Reshaping a minibinder against a Rap1a immunity protein

The binder covers a mostly helical patch, edged by loops, on a Rap1a immunity protein domain-containing protein from Enterobacterales. All structures and effects on binding described here come from computer modelling, not laboratory tests.

Target sequence: MGFTMKKTLALFSALIPLYSVAGFYNGNDLDYWASSLSKSNKGLPLTASNESDASAFQGYVAGVYDTGEGVLFCPPERSALKQMTDIVTDYLIKHPEKRNAQGADLVSIALSEKFPCKK

Starting binder, 91 residues: DDEDFREEVKEFFGEYFGENHHSMMGALEAALKIVLNVFGSPEAVEKFREMLREFRRELKEKGFDASNPEDAAAMHRLFMAKWKKLAKELQ

A model of the two together, with the target as the first chain:
């Protein structure tokens, strides 16, 4: 009796946090981080929290870009990360109604709208 | 089956990379999206599992600490090297 409950309880405890982060971050997380990067691009003073948030946005977009390039979207050679973060930031600003979607989906959609892959 | 696989990938990375390594989370989510939605075959899924097992083993061998920026950058480069190789094989 105690043997079965211990195993079952441990498994459920481990699964709940992972399920609640299905799609790790959403468009609201991305939009919040992007506002800190926009401050940095404008030369505005940043707190340590703002610097961390700006880096989170750049990192997340870079990860999706590096992994999805050539498959999910096809930018020209020599495309800069700054261009990609600018495109994603603009998409988030223009589509507040889509911010509940998964972050990687929004990044991929934003980039593929500008840089579709040939079939 | 796809939800079981997605869950397995999240367990692998969830504790390890939480909030502290956003580039790895972006890369992982994009790779998962490609494996499940673009390639979608049982072969692609199994090869991705194998790639993740190798990656996890190498992380343990090198003792990387995701909270260390130099280690985080090295982990990202290692993942991308393995992913680029796999994606080329699957295309």
């Amino acid at each position: 009796m105690g043997f079965t409950m211990k195993k079952t309880l441990a498994l459920f405890s481990a699964l709940i946090p992972l399920y609640s982060v299905a799609g790790f971050y959403n468009g609201n997380d991305l939009d919040y981080w992007a506002s800190s990067l926009s401050k940095s691009n404008k030369g505005l003073p940043l707190t340590a929290s703002n610097e961390s948030d700006a880096s989170a946005f750049q990192g997340y977009v870079a990860g999706v870009y590096d992994t999805g390039e050539g498959v999910l979207f096809c930018p020209p050679e020599r495309s800069a990360l700054k261009q990609m973060t600018d495109i994603v930031t603009d998409y988030l600003i223009k589509h507040p109604e889509k911010r509940n979607a998964q972050g990687a989906d929004l990044v991929s959609i934003a980039l593929s709208e500008k840089f579709p892959c040939k079939k | 089956d796809d939800e079981d696989f997605r869950e397995e990938v999240k367990e692998f990375f969830g504790e390890y990379f939480g909030e502290n390594h956003h580039s790895m989370m972006g890369a992982l989510e994009a790779a998962l999206k490609i494996v499940l939605n673009v390639f979608g075959s049982p072969e692609a899924v199994e090869k991705f599992r194998e790639m993740l097992r190798e990656f996890r083993r190498e992380l343990k061998e090198k003792g990387f600490d995701a909270s260390n920026p130099e280690d985080a950058a090295a982990m990202h480069r290692l993942f991308m090297a393995k992913w680029k190789k796999l994606a080329k094989e699957l295309q």

The binder's second helix runs across target G59, G63, V64 and T67, with aromatic F24, Y25 and Y60 to one side. Its fourth helix meets target D66 and T67. Each step makes replacements in the binder and is compared with the parent sequence, the best design so far.

Step 1. What does E19→R + A27→I + A31→R + F79→I do? A27 rests on target G63, E19 grazes target Y25, and A31 and F79 graze target T67.

Prediction: The variant is far less likely to bind, by the model, which cannot place it reliably. Crowding at positions 27 and 31 is plausible, but no single cause can be identified.

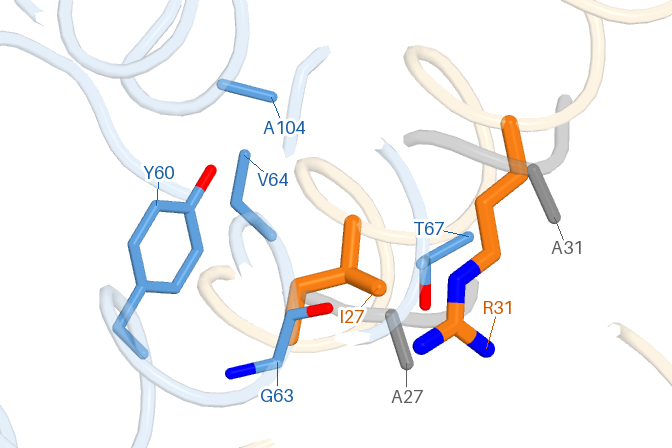
A27→I and A31→R are overlaid on the parent's pose near target G63, V64 and T67, with old side chains gray, new ones orange and target residues blue. Only one of the repeated predictions is pictured each time, with dashes for its possible hydrogen bonds; some don't hold up in repeat predictions, and the text doesn't count them.

Step 2. How does A27→V + I34→L fare? A27 sits on target G63, and I34 against target T67, V71 and L72.

Prediction: It underperforms in silico. Both new residues keep those partners, while binder H76 loses its hydrogen bond to target D66 and other bonds form. The changed side-chain branching may fit less well.

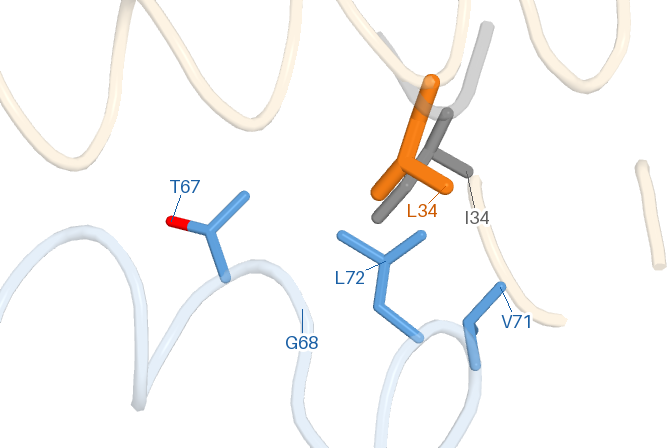
I34→L is shown with target T67, V71 and L72.

Step 3. What comes of K10→L + F79→L, where K10 leans on target F24 and F79 brushes target T67?

Prediction: The pair is computed to be about neutral, and the parent sequence stays. L10 still meets target F24, suggesting that this contact needs no charge. L79 gives up a contact that was already marginal.

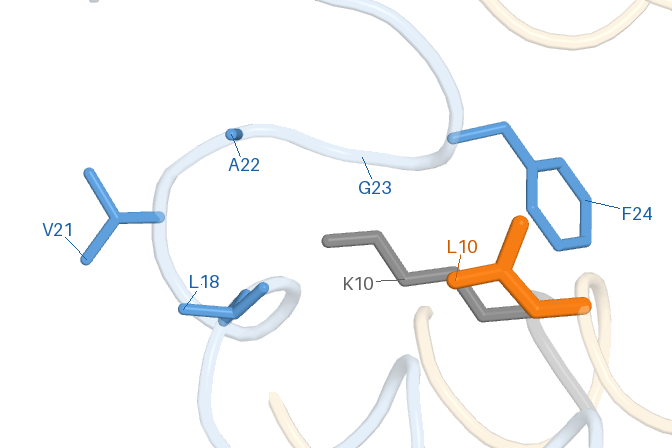
K10→L appears beside target A22, G23 and F24.

Step 4. What about A27→L + E29→S? A27 contacts target G63, and E29 lies against target F24 and A104.

Prediction: This is expected to hurt. The binder shifts, L27 adds a backbone hydrogen bond to target T67, and S29 only skims target Y60 and A104. Extra bulk at 27 or lost reach at 29 could be responsible.

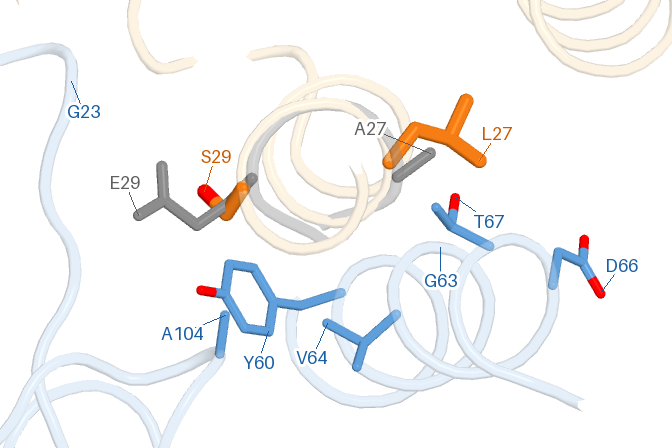
E29→S and A27→L are drawn with target Y60, G63, T67 and A104.

Step 5. What happens with W83→L? The tryptophan lies against target T67 and hydrogen-bonds to its backbone.

Prediction: The replacement is predicted to destabilize the complex severely. L83 makes no lasting contact with the target, and the binder moves. Leucine lacks both the broad ring and its NH donor, so tryptophan probably anchors the fourth helix.

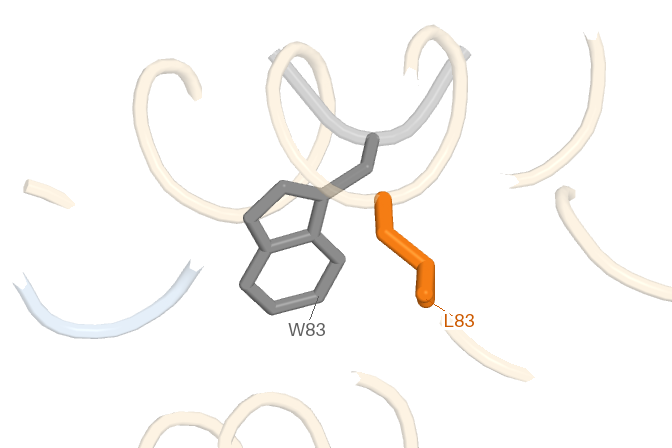
W83→L is shown with the old binder laid onto the new pose and no target residue close enough to draw.

Step 6. What follows from S23→D + A27→G, at residues that cover target G59 and G63, respectively?

Prediction: The outcome is computed to be unfavorable. D23 still meets target G59, but G27 only grazes target G63, V64 and T67. Losing alanine's methyl may loosen the fit and the helix, though the new charge could also contribute.

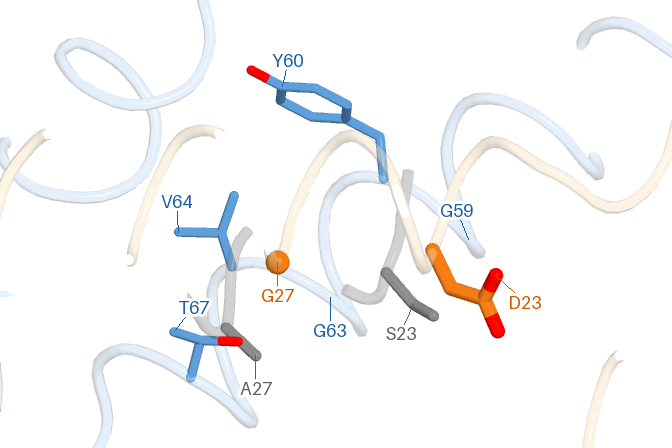
S23→D and A27→G face target G59 and G63.

Step 7. How does E7→I + K10→W + H22→N + A31→P perform? H22 nestles among target Y25, W33, A56 and Y60, hydrogen-bonding to Y25. K10 touches target F24, A31 brushes target T67, and E7 has no regular partner.

Prediction: It underperforms badly in silico, with no dependable binding arrangement. Removing the histidine ring from its aromatic niche and putting proline inside a helix are both plausible causes.

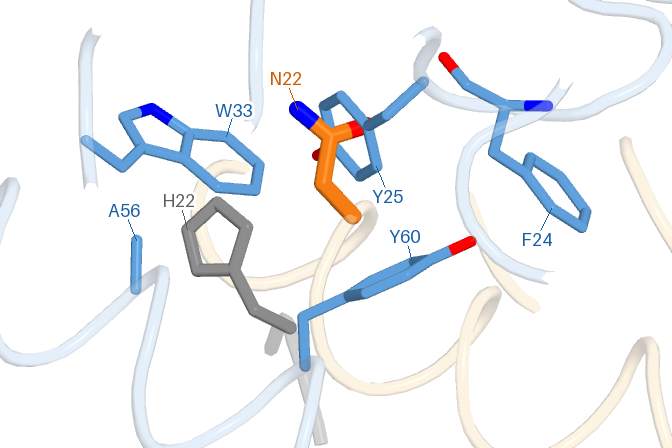
H22→N is overlaid on the parent's pose among target Y25, W33, A56 and Y60.

Step 8. What is the effect of F17→P, at a loop residue with no lasting target contact?

Prediction: The binder is more likely to bind, by the model, and this becomes the parent sequence. P17 also stays off the target, the binder repositions, and its H76 loses the bond to target D66. Contacts do not explain the gain; proline may stiffen the loop before the second helix.

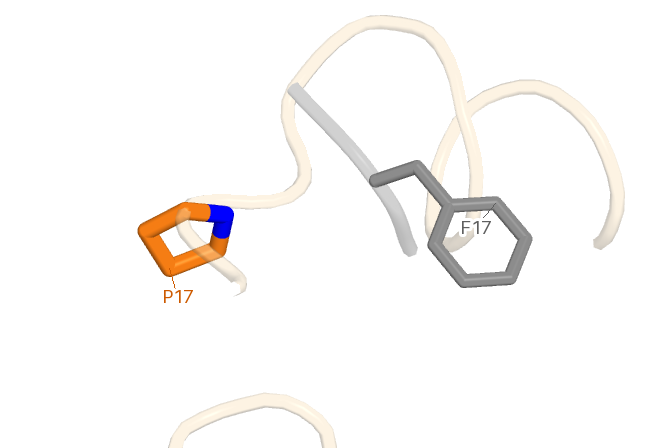
F17→P is shown with the old binder laid onto the new pose and no target residue within drawing range.

Step 9. What does H21→A + H22→I + I34→Y + M80→K bring? H21 now hydrogen-bonds to target Y25, beside H22 in its niche. I34 meets target T67, V71 and L72, and M80 meets target D66.

Prediction: The set is expected to hurt greatly, and no trustworthy complex emerges. Four contacting residues change together, so the loss of the histidines is only one candidate cause.

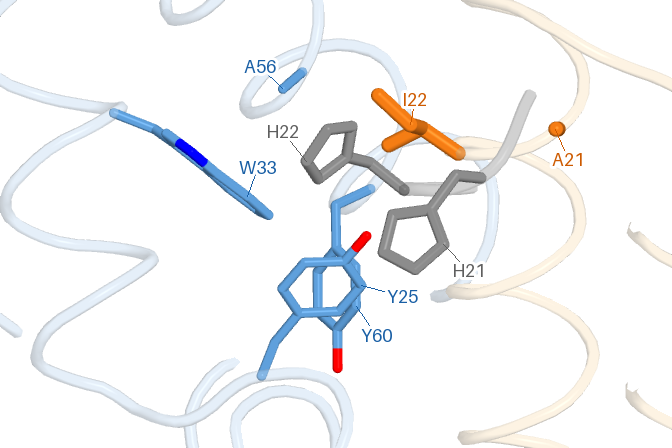
H22→I and H21→A are drawn with target Y25, W33, A56 and Y60.

Step 10. How does F5→M + G14→M turn out? F5 stays off the target, and G14 skims target F24.

Prediction: Computed binding is essentially unchanged, so neither replacement is kept. Neither methionine engages the target. As the binder shifts, its H76 regains the bond to target D66 and its W83 loses the bond to target T67, changes that may offset each other.

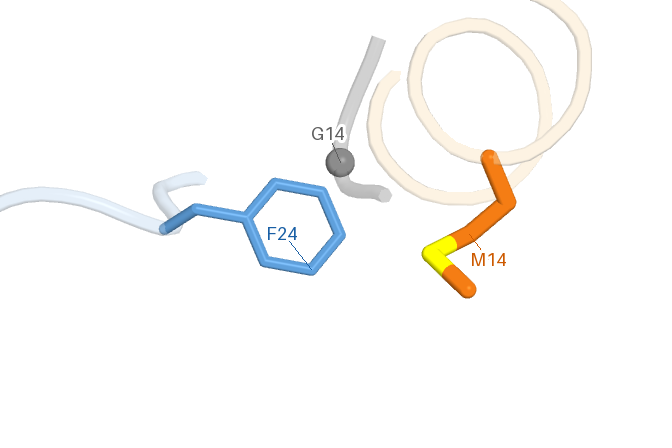
G14→M appears near target F24, with the old binder laid onto the new pose.

Step 11. What results from A27→M + F48→W? A27 faces target G63, while F48, in the third helix, has no regular target partner.

Prediction: The pair is computed to be strongly unfavorable. M27 still meets target G63, W48 stays off the target, and the binder shifts. Glycine lets a helix approach closely, so a long side chain may disturb that fit. W48 could also strain the binder's fold.

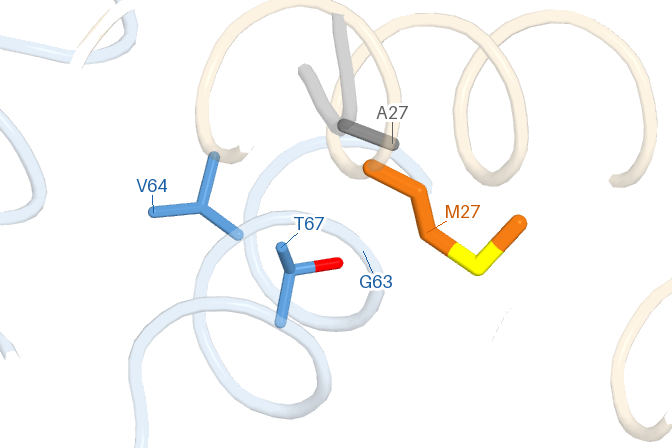
A27→M is shown against target G63, V64 and T67.

Step 12. What about D2→N + A27→F + M80→Y + Q91→L? A27 and M80 contact target G63 and D66, respectively. Q91 grazes target V71, and D2 stays clear.

Prediction: By the model, this variant is much less likely to bind. F27 spreads over target G63, D66 and T67, and Y80 stays on D66. Binder H22 loses target Y60 and binder V38 loses target V71, suggesting that the new rings displace the second helix.

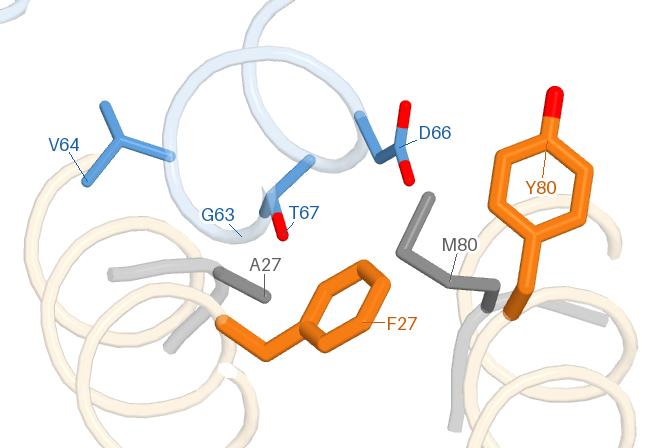
A27→F and M80→Y are drawn with target G63, D66 and T67.

Step 13. How does E3→N + A27→R + E29→H + L36→I fare? A27 rests on target G63, and E29 now hydrogen-bonds to target Y60 and the F24 backbone. E3 and L36 lack regular partners.

Prediction: It is predicted to destabilize the complex. R27 forms a salt bridge with target D66, H29 keeps the bond to target Y60, and I36 reaches target Y19. The binder shifts, however, and its W83 loses the bond to target T67. The new contacts apparently fail to make up for the altered fit.

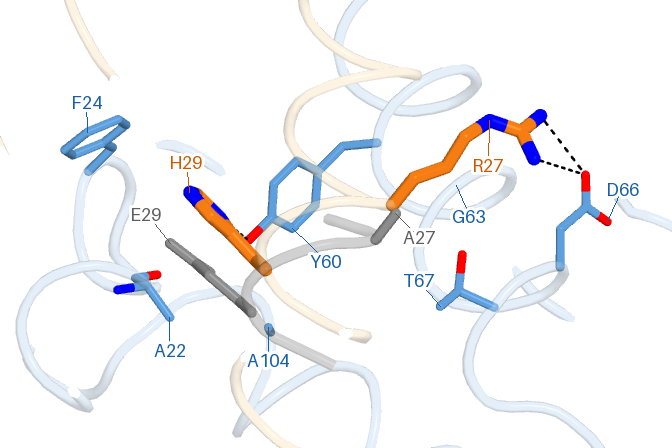
E29→H and A27→R are shown with target F24, Y60, G63 and D66.

Step 14. What does S23→Q + L28→V + A30→L + M80→L do? S23 covers target G59, A30 target V64 and T67, and M80 target D66. L28 now has no lasting target contact.

Prediction: The combination outperforms the parent sequence in silico and replaces it. L30 keeps alanine's partners and also reaches target L72 and A104, while Q23 and L80 retain their contacts and V28 has none. Filling a hydrophobic pocket is a likely explanation, although L30 is not tested alone.

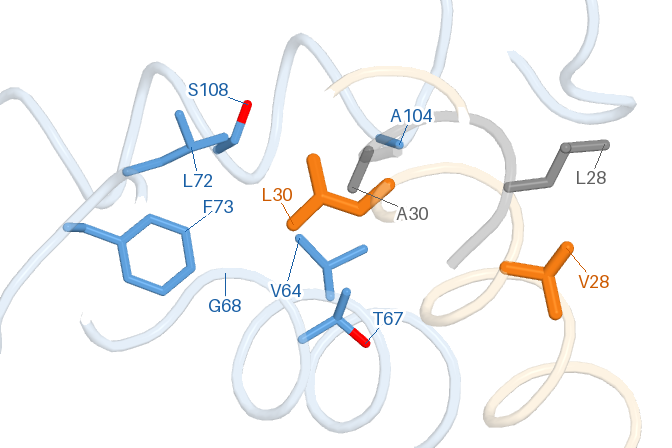
A30→L and L28→V appear with target V64, T67, L72 and A104.

Step 15. What comes of E3→M + F13→L + E29→M + K84→Y? E29 hydrogen-bonds to target Y60 and the F24 backbone, and K84 to the backbone of target D66 and E69. E3 and F13 make no regular contact.

Prediction: These replacements are expected to hurt. L13 gains target F24, but M29 loses both bonds, and Y84 keeps only the one to target D66. The missing polar links probably outweigh the added nonpolar contact.

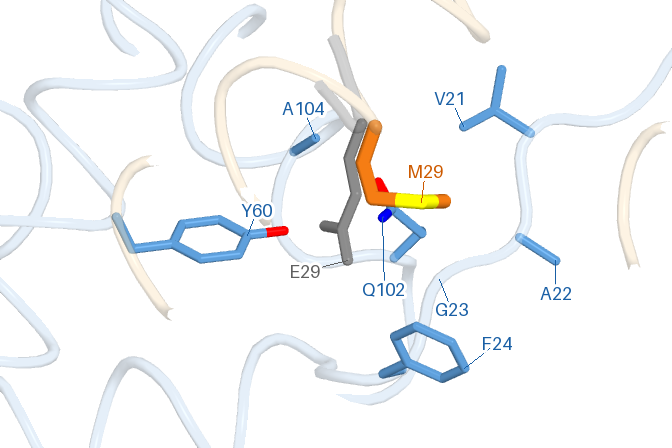
E29→M is drawn near target F24, Y60, Q102 and A104.

Step 16. What happens with L30→K, where leucine sits among target V64, T67, L72 and A104?

Prediction: The complex is predicted to be greatly destabilized. K30 keeps those neighbors and adds a salt bridge to target D105 and a hydrogen bond to target S108. Even so, taking a charge out of water into this largely nonpolar pocket probably costs more than those bonds return.

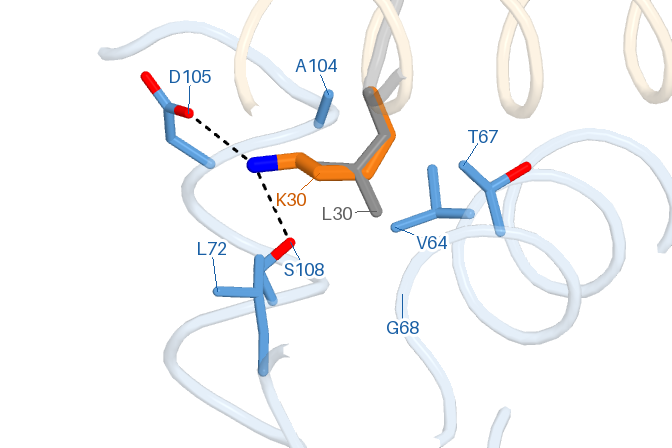
L30→K is shown among target V64, L72, D105 and S108, with the old binder laid onto the new pose.

Step 17. How does K10→R + K33→S perform? K10 leans on target F24, and K33 forms a salt bridge with target D105.

Prediction: The pair is computed to be favorable and is carried forward. R10 stays on target F24, S33 hydrogen-bonds to target D105, and the binder shifts, adding a backbone bond from its E29 to target Q102. Serine may allow a closer approach, or arginine may suit the aromatic ring; their effects cannot be separated.

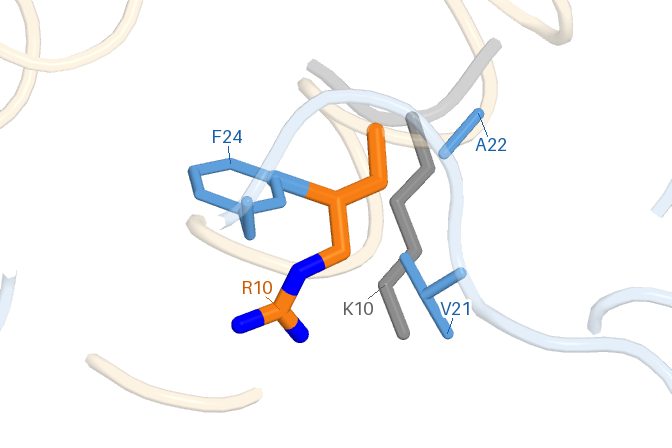
K10→R appears beside target V21, A22 and F24, with the old binder laid onto the new pose.

The best design overall comes from step 17 and carries K10→R + F17→P + S23→Q + L28→V + A30→L + K33→S + M80→L. It is far more likely to bind than the starting design, by the model, and its interface is predicted with confidence.

Final binder: DDEDFREEVREFFGEYPGENHHQMMGAVELALSIVLNVFGSPEAVEKFREMLREFRRELKEKGFDASNPEDAAAMHRLFLAKWKKLAKELQ

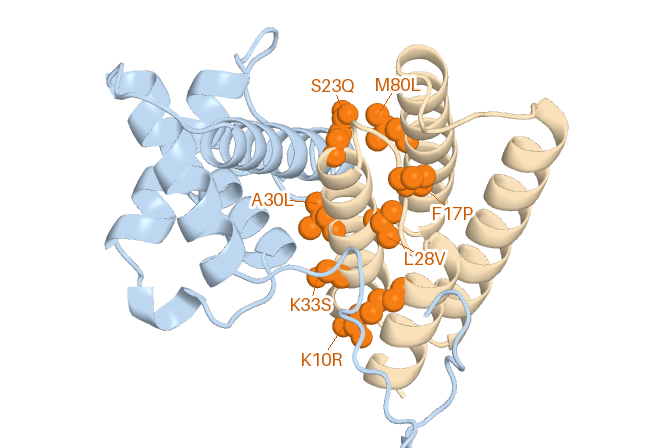
The whole final complex shows the target in pale blue, the binder in pale orange and side chains that differ from the start as orange spheres.

What, then, does this target want from a binder? The clearest evidence comes from single replacements. The predictions favor tryptophan at 83 against target T67, leucine over lysine at 30 in the pocket by target V64, L72 and A104, and proline in the loop at 17.

Grouped replacements give softer guidance. They favor alanine at 27 over target G63, since every variant with a larger or smaller residue there does worse in silico. They also support keeping H21 and H22 by target Y25, hydrogen-bonding E29 by target Y60, hydrophobic I34 on target V71 and L72, and K84 by target D66 and E69. Arginine at 10 and serine at 33 are favored together.

The predictions argue against crowding the target's glycines, shrinking the tryptophan, or placing charge in the hydrophobic pocket, even when doing so adds a salt bridge.